# Fitting a nanobody to a Chloroflexota addiction module antitoxin

This site on an addiction module antitoxin from Chloroflexota mixes hydrophobic side chains with acidic and polar ones across strands, loops and a helix. A binder has to cover the greasy parts while compensating any polar group that it strips of water. All structures and outcomes here came from structure prediction rather than measurement, so real binding may differ.

Target sequence: MYKLTFIPEVENDLKPLDISIRKRILGKVQWLSNHAHELPHEPLSGQWAGTYKLRVGDYRIVYDINHKQKTLIVYAIGHHREIYK

Starting nanobody: QVQLVESGGGLVQAGGSLRLSCAASGRTRRIGRMGWFRQAQGKEREFVATIRRYEGNTYYTNSVKGRFTISRDDATNTVYLQMNSLKPEDTAIYYCAALKGYHNEDFTGAGSYNYWGQGTQVTVSS

Folding the sequences together gives this model.
Amino acid sequence: MYKLTFIPEVENDLKPLDISIRKRILGKVQWLSNHAHELPHEPLSGQWAGTYKLRVGDYRIVYDINHKQKTLIVYAIGHHREIYK
Amino acid sequence: QVQLVESGGGLVQAGGSLRLSCAASGRTRRIGRMGWFRQAQGKEREFVATIRRYEGNTYYTNSVKGRFTISRDDATNTVYLQMNSLKPEDTAIYYCAALKGYHNEDFTGAGSYNYWGQGTQVTVSS
């Protein structure tokens, strides 16, 4: 099980989301942290190179992972049309 | 891309004080640590102070402990270096630096930092 951390800016990403979507995203991120050691992680490129994405419906979660320290850090959450801009 | 802009340098007499500022802008979400390095004429760039984002843990090179204080305003992504009891040996160009990630273990080496400002001159006269 990996230690899950959100940077504080993610709070502002979550605030405008409907409560049901927010709960679904947070649940999936917790699931990701519980299975991080065994999952293939989908890499990002460009300005987010070296980080990964998790898909939840129309939303994406951008995160980094350190397998040595067993930590997962969420950098951003947003709609797939907006988050990489 | 992250842009770092230093300000607050200048000329001051020994024993005086200066406050340096460094404003970070751009895509700062990955920045987990900011710090200050300095380079005197003819010398290599050396570590001065660093501060961890959010938790606020600080670390200083020995020659500045008790005289310099690093601080951070998370709302504006701005880091400050309050320099008191300045000595002529503190004369240098001071550079702001930013380090990606929140799990960095080597934070005193210049090679670990990903972004650099242009520097601000601090001159301490006797």

Numbering runs sequentially along each chain, without an antibody scheme. The parent means the best design so far, initially the starting nanobody, which could not be placed reliably on the target.

## Round 1: Arg29 to Lys, Arg53 to Pro

The binder's Arg29 in CDR1 became Lys, and Arg53 in CDR2 became Pro. Neither arginine had dependable contacts. The predicted effect was negative, and the pose remained too uncertain to show why.

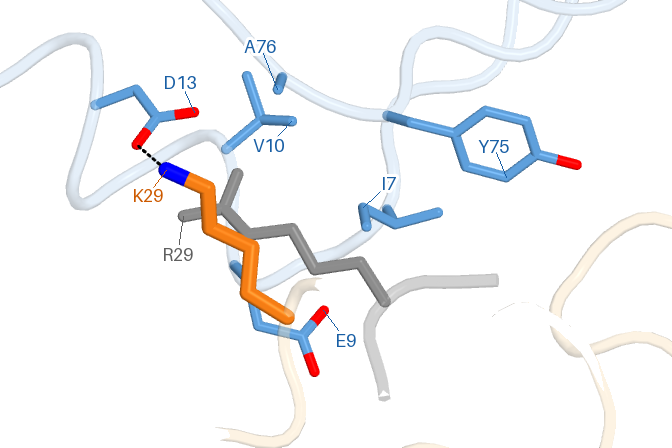
Arg29 to Lys with target Ile7, Asp13 and Tyr75, showing the old side chain in gray, the new in orange and the target in blue. The close-ups each come from a single predicted structure, whose polar contacts are dashed; the text follows the consensus of the predictions, so the two can differ.

## Round 2: Arg29 to Lys, Arg30 to Thr

Arg29 to Lys was next paired with Arg30 to Thr, removing both guanidinium groups from these CDR1 neighbours, whose partners were unknown. The variant was predicted to bind more weakly and still lacked a reliable pose.

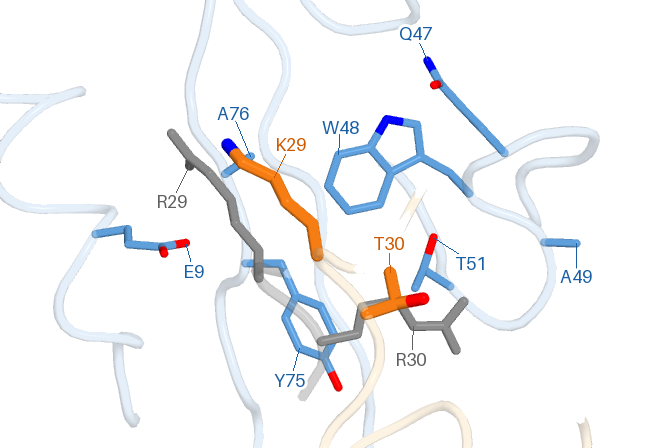
Arg29 to Lys and Arg30 to Thr, with target Gln47, Trp48 and Tyr75.

## Round 3: Tyr102 to His, His103 to Tyr

Tyr102 to His and His103 to Tyr swapped two CDR3 rings with no established contacts. Predicted binding was essentially unchanged, the placement stayed doubtful, and the parent was kept.

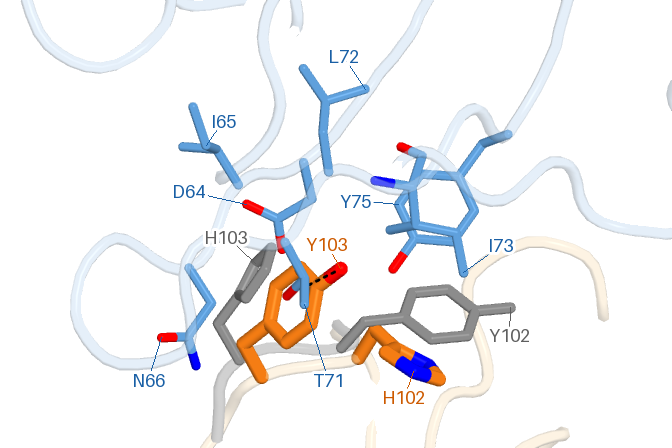
Tyr102 to His and His103 to Tyr by target Ile73 and Tyr75, with the old binder overlaid on the new pose.

## Round 4: Arg29 to Phe

Arg29 to Phe replaced a flexible CDR1 cation, still without assignable partners, with a nonpolar ring. This design was predicted to bind worse. Losing the charge may have mattered, but there was no trustworthy pose to support that.

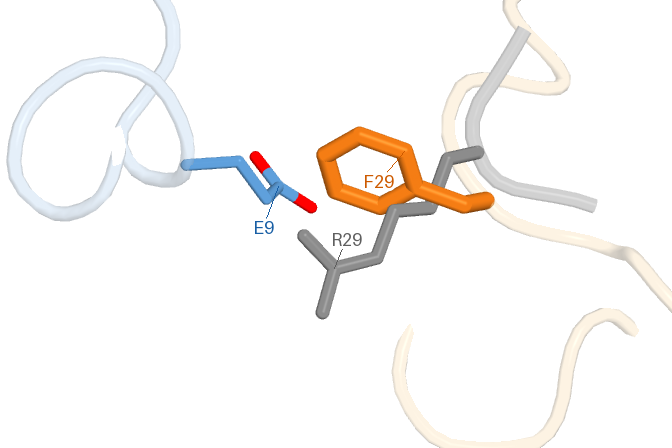
Arg29 to Phe by target Glu9, with the old binder overlaid on the new pose.

## Round 5: Arg29 to Tyr, Tyr54 to Ser

Arg29 to Tyr added a ring to CDR1, while Tyr54 to Ser removed one from CDR2. Neither old residue had defined contacts. Together the mutations had a negative predicted effect, which the unresolved pose could not explain.

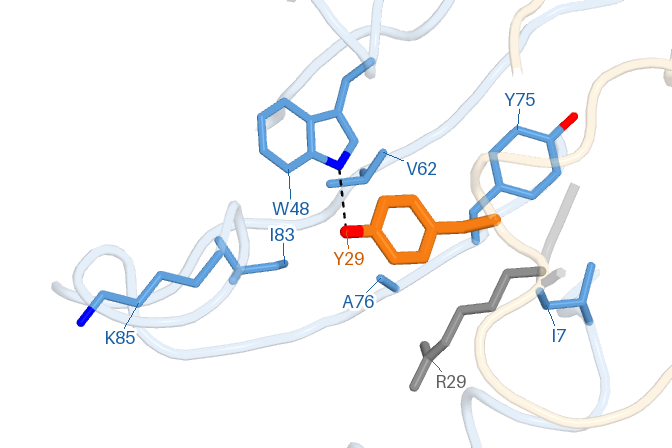
Arg29 to Tyr, with target Ile7, Trp48 and Tyr75.

## Round 6: Arg29 to Lys

Arg29 to Lys was tried alone in the unplaced parent, preserving the charge. Binding was predicted to weaken. Although no dependable contacts emerged, this suggested that arginine offered something beyond charge, perhaps reach or hydrogen bonding.

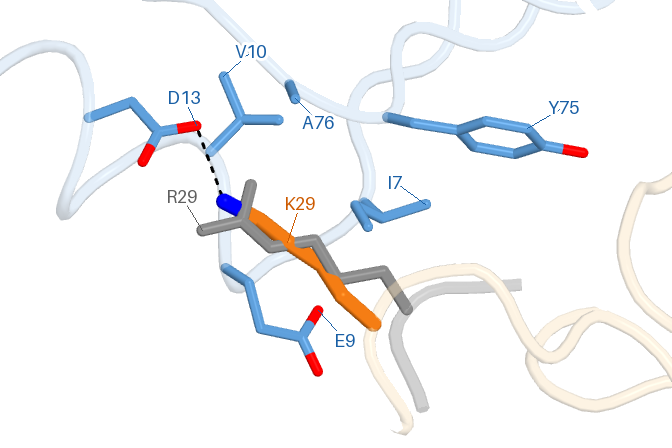
Arg29 to Lys, with target Ile7, Asp13 and Ala76.

## Round 7: His103 to Phe

His103 to Phe exchanged a polar CDR3 ring, with no known partners, for a hydrophobic one. The variant was predicted to bind far more tightly and became the parent.

A credible pose now appeared, with Phe103 lying against target Asp64, Ile65, Asn66, Thr71 and Ile73. A phenyl ring is cheaper to remove from water than an imidazole, and it probably suited the isoleucines of this strand surface. Tyrosine had brought no such gain in round 3, but it carried a hydroxyl and came with a second mutation.

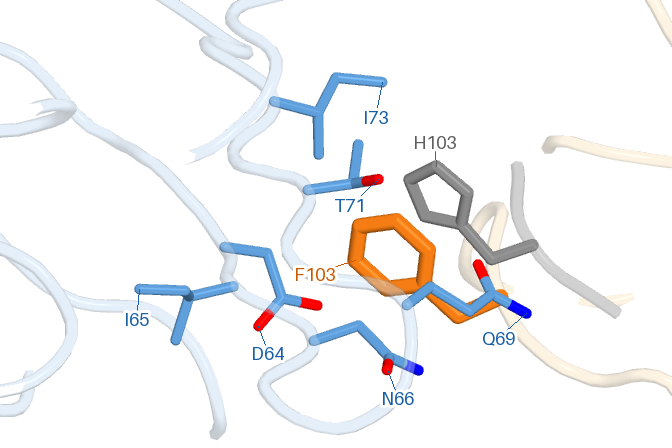
His103 to Phe, with target Asp64, Ile65, Asn66, Thr71 and Ile73.

## Round 8: Asn57 to Ser

Asn57 to Ser shortened a CDR2 residue that had no persistent contact with the target. The predicted effect was neutral, so the parent stayed. Serine found no partner either, consistent with a position outside the interface.

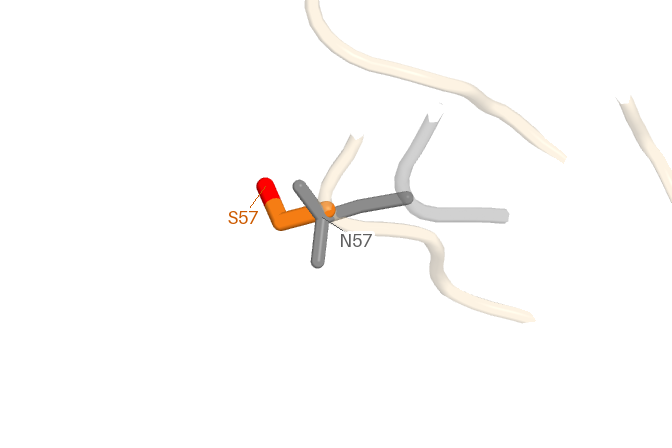
Asn57 to Ser, with no target residue near enough to draw.

## Round 9: Arg53 to Tyr, Lys100 to Asp

Arg53 to Tyr in CDR2 accompanied Lys100 to Asp in CDR3. Arg53 had formed a salt bridge with target Glu9, whereas Lys100 had no regular partner. The predicted effect was positive, and both mutations were carried forward.

Neither new residue steadily touched the target. Binder Tyr54 lost its hydrogen bond to target Glu9, but binder Tyr102 gained a backbone hydrogen bond to target Tyr75. CDR3 may have settled more favorably, though neither mutation could be credited separately.

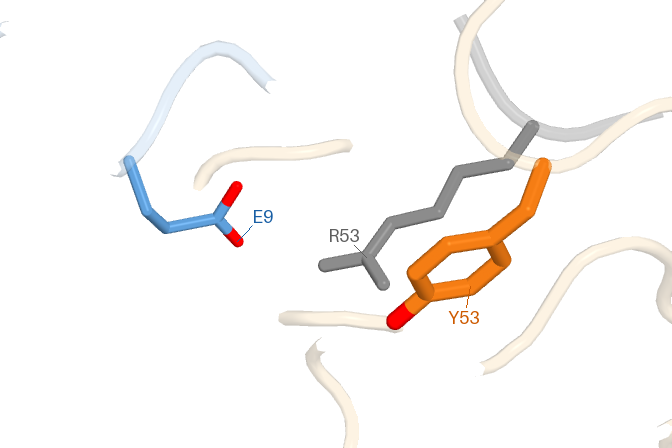
Arg53 to Tyr, with target Glu9.

## Round 10: Arg33 to Tyr, Arg52 to Lys

Arg33 to Tyr in CDR1 and Arg52 to Lys in CDR2 changed two residues without lasting target contacts. The design was predicted to bind better and became the parent. The replacements made no lasting contacts either, leaving the gain unexplained.

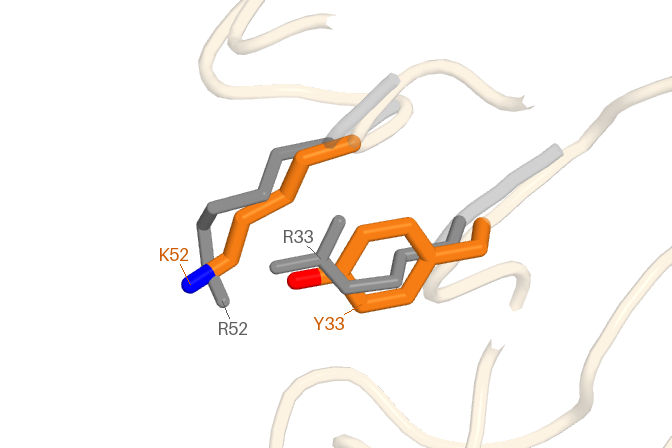
Arg33 to Tyr and Arg52 to Lys, with no target residue near enough to draw.

## Round 11: Arg30 to Tyr, Tyr102 to Phe

This round combined Arg30 to Tyr with Tyr102 to Phe. Arg30 had hydrogen bonded to the backbone of target Gln47 and Ala49 and rested against Trp48 and Tyr75. Binder Tyr102 had covered target Ile73 and Tyr75, with its backbone bond to the latter.

Predicted binding was far worse, and the pose became unreliable. Tyrosine could hardly reproduce arginine's array of hydrogen bond donors, although the hydroxyl lost from binder position 102 may also have mattered.

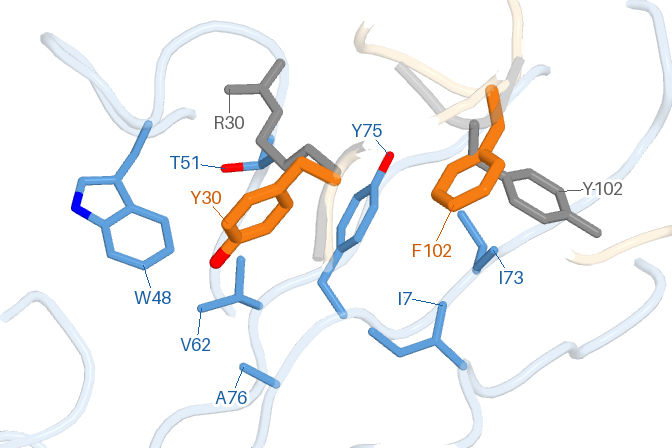
Arg30 to Tyr and Tyr102 to Phe, with target Trp48, Ile73 and Tyr75.

## Round 12: Tyr54 to Gly

Tyr54 to Gly removed the CDR2 ring that had lain across target Ile7, Pro8 and Glu9. The predicted effect was strongly negative.

Glycine only grazed target residues Thr5 to Pro8, and binder Arg30 and Tyr102 lost their hold on target Tyr75. New salt bridges, from binder Glu55 and Arg72 to target Lys3 and Glu9 respectively, did not compensate. The ring probably helped position the other loops too.

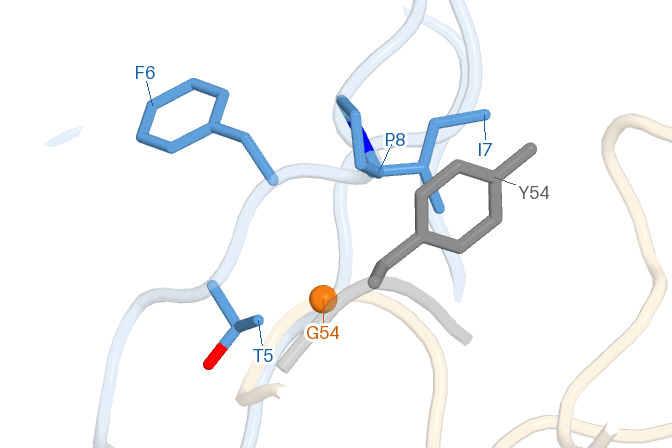
Tyr54 to Gly by target Ile7 and Pro8, with the old binder overlaid on the new pose.

## Round 13: Tyr54 to Ala, Gly101 to Ile

Tyr54 to Ala trimmed the same side chain, while Gly101 to Ile enlarged a CDR3 residue that had just brushed target Tyr75. The variant was predicted to bind far more weakly and had no dependable placement. Lost ring packing would fit round 12, but isoleucine might also have strained CDR3.

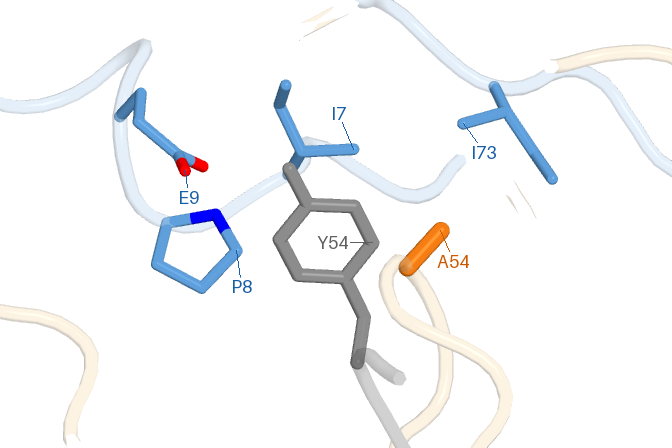
Tyr54 to Ala, with target Ile7, Pro8 and Glu9.

## Round 14: Tyr102 to Trp, Phe103 to Lys

Tyr102 to Trp and Phe103 to Lys altered both CDR3 rings, which had met the target strands around Ile73. Much weaker binding was predicted.

Trp102 occupied the patch formerly covered by Phe103, while Lys103 touched target Asn66 and formed a salt bridge with Asp64. Binder Lys52 also gained a hydrogen bond to target Gln69. Apparently these additions could not replace two adjacent, well-seated rings.

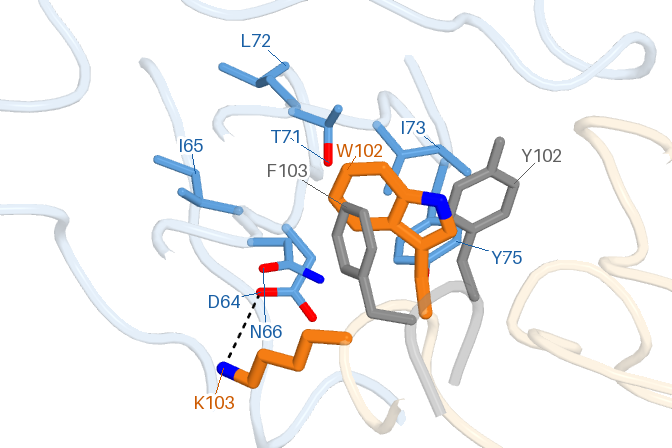
Tyr102 to Trp and Phe103 to Lys, with target Asp64, Asn66 and Ile73.

## Round 15: Arg29 to Asn, Phe103 to Leu

Arg29 to Asn came with Phe103 to Leu. In the parent, Arg29 lay against target Ile7 and Ala76, formed a salt bridge with Asp13 and hydrogen bonded to the Tyr75 backbone. Binder Phe103 covered the strand patch.

The pair had a large negative predicted effect and left the pose uncertain. Asparagine lacked arginine's charge and reach, and leucine lacked a flat ring, so either could have been responsible.

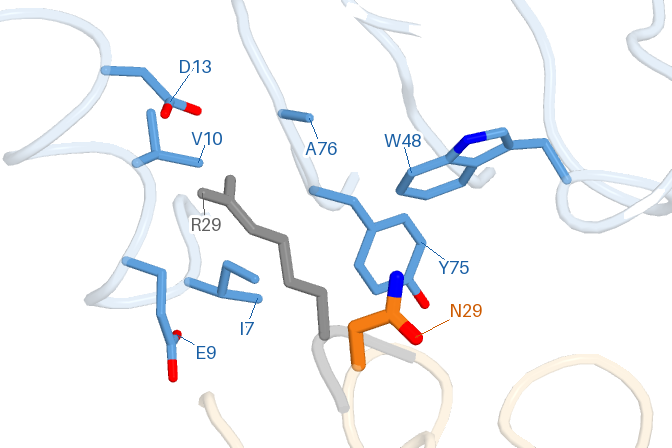
Arg29 to Asn, with target Ile7, Asp13 and Tyr75.

## Round 16: Arg29 to Gly, Tyr102 to Lys

Arg29 to Gly removed the side chain paired with target Asp13, and Tyr102 to Lys replaced the ring on target Ile73 and Tyr75. This design was predicted to bind far worse. It could not be placed reliably, plausibly because two loops lost contacts at once.

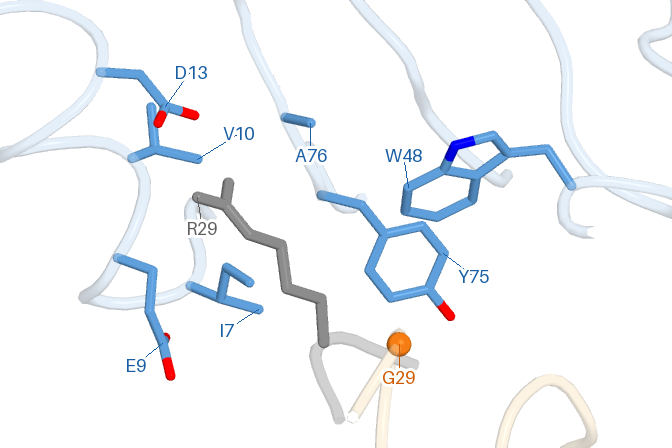
Arg29 to Gly by target Asp13 and Tyr75, with the variant overlaid on the parent's pose.

## Round 17: Arg27 to Met, Phe103 to Ser

Arg27 to Met changed a CDR1 residue resting on target Gln47, and Phe103 to Ser put a small polar group in place of the ring on the strand patch. The predicted effect was sharply negative.

The pose shifted, Met27 had no steady partner, and Ser103 merely skimmed target Asp64, Ile65 and Asn66. Binder Tyr102 also let go of target Tyr75. Losing the phenyl ring was the likelier cause, though it was not tested alone.

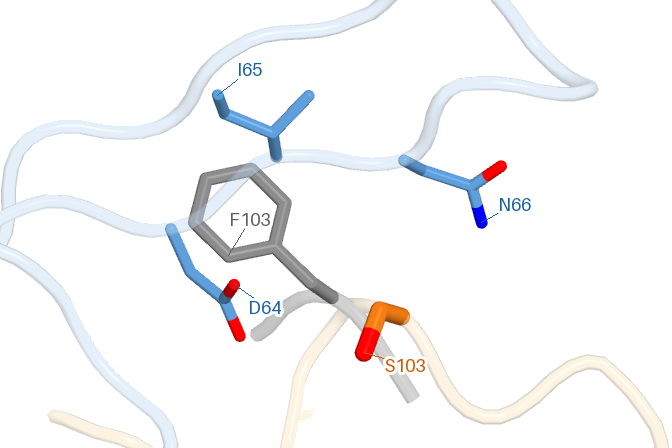
Phe103 to Ser by target Asp64, Ile65 and Asn66, with the old binder overlaid on the new pose.

## Round 18: Arg29 to Lys

Arg29 to Lys was repeated, now in a parent where the arginine engaged target Ile7, Asp13, Tyr75 and Ala76. The variant was predicted to bind much more weakly.

Lysine kept only the Ile7 contact. Its shorter side chain and single amine probably could not span the acid and the backbone as guanidinium did, consistent with round 6.

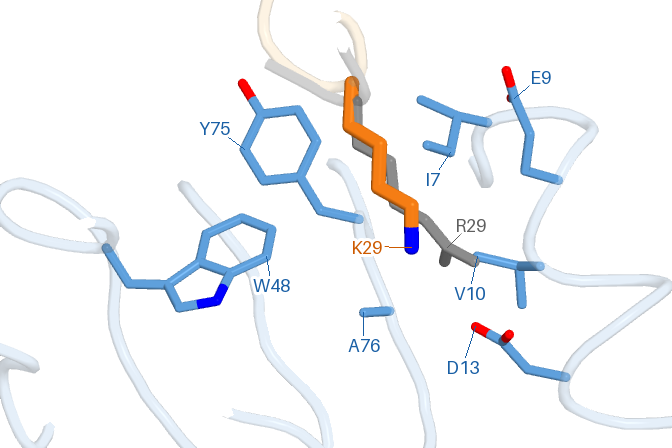
Arg29 to Lys, with target Ile7, Asp13, Tyr75 and Ala76.

## What this target wants from a binder

The best design came from round 10 and carried His103 to Phe, Arg53 to Tyr, Lys100 to Asp, Arg33 to Tyr and Arg52 to Lys. It had a confidently modelled interface and was predicted to bind far better than the start.

Its sequence: QVQLVESGGGLVQAGGSLRLSCAASGRTRRIGYMGWFRQAQGKEREFVATIKYYEGNTYYTNSVKGRFTISRDDATNTVYLQMNSLKPEDTAIYYCAALDGYFNEDFTGAGSYNYWGQGTQVTVSS

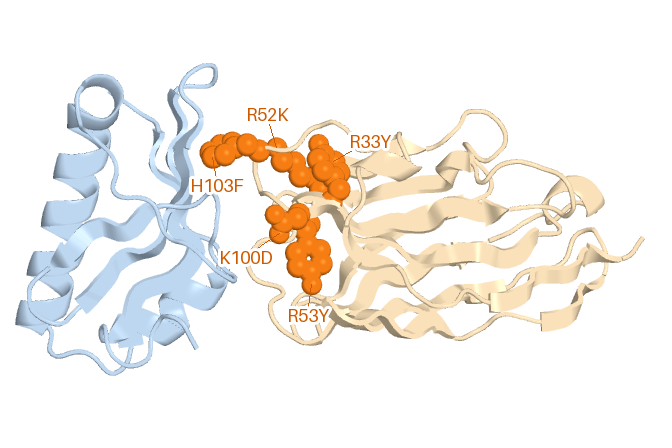
The whole complex, with the target pale blue, the binder pale orange and the mutated side chains as orange spheres.

The predictions favored phenylalanine at binder position 103, against target Ile65 and Ile73, arginine at 29 to link target Asp13 with the Tyr75 backbone, and tyrosine at 54 over target Ile7 to Glu9. Single mutations supported each of these. Binder Arg30, bonding to the target's loop backbone, and Tyr102, covering target Tyr75, also looked worth keeping, although they were only changed in pairs.

The predictions argued against treating lysine as equivalent to Arg29, stripping the ring from Tyr54, or putting small or charged residues at binder position 103, even when new salt bridges formed in return.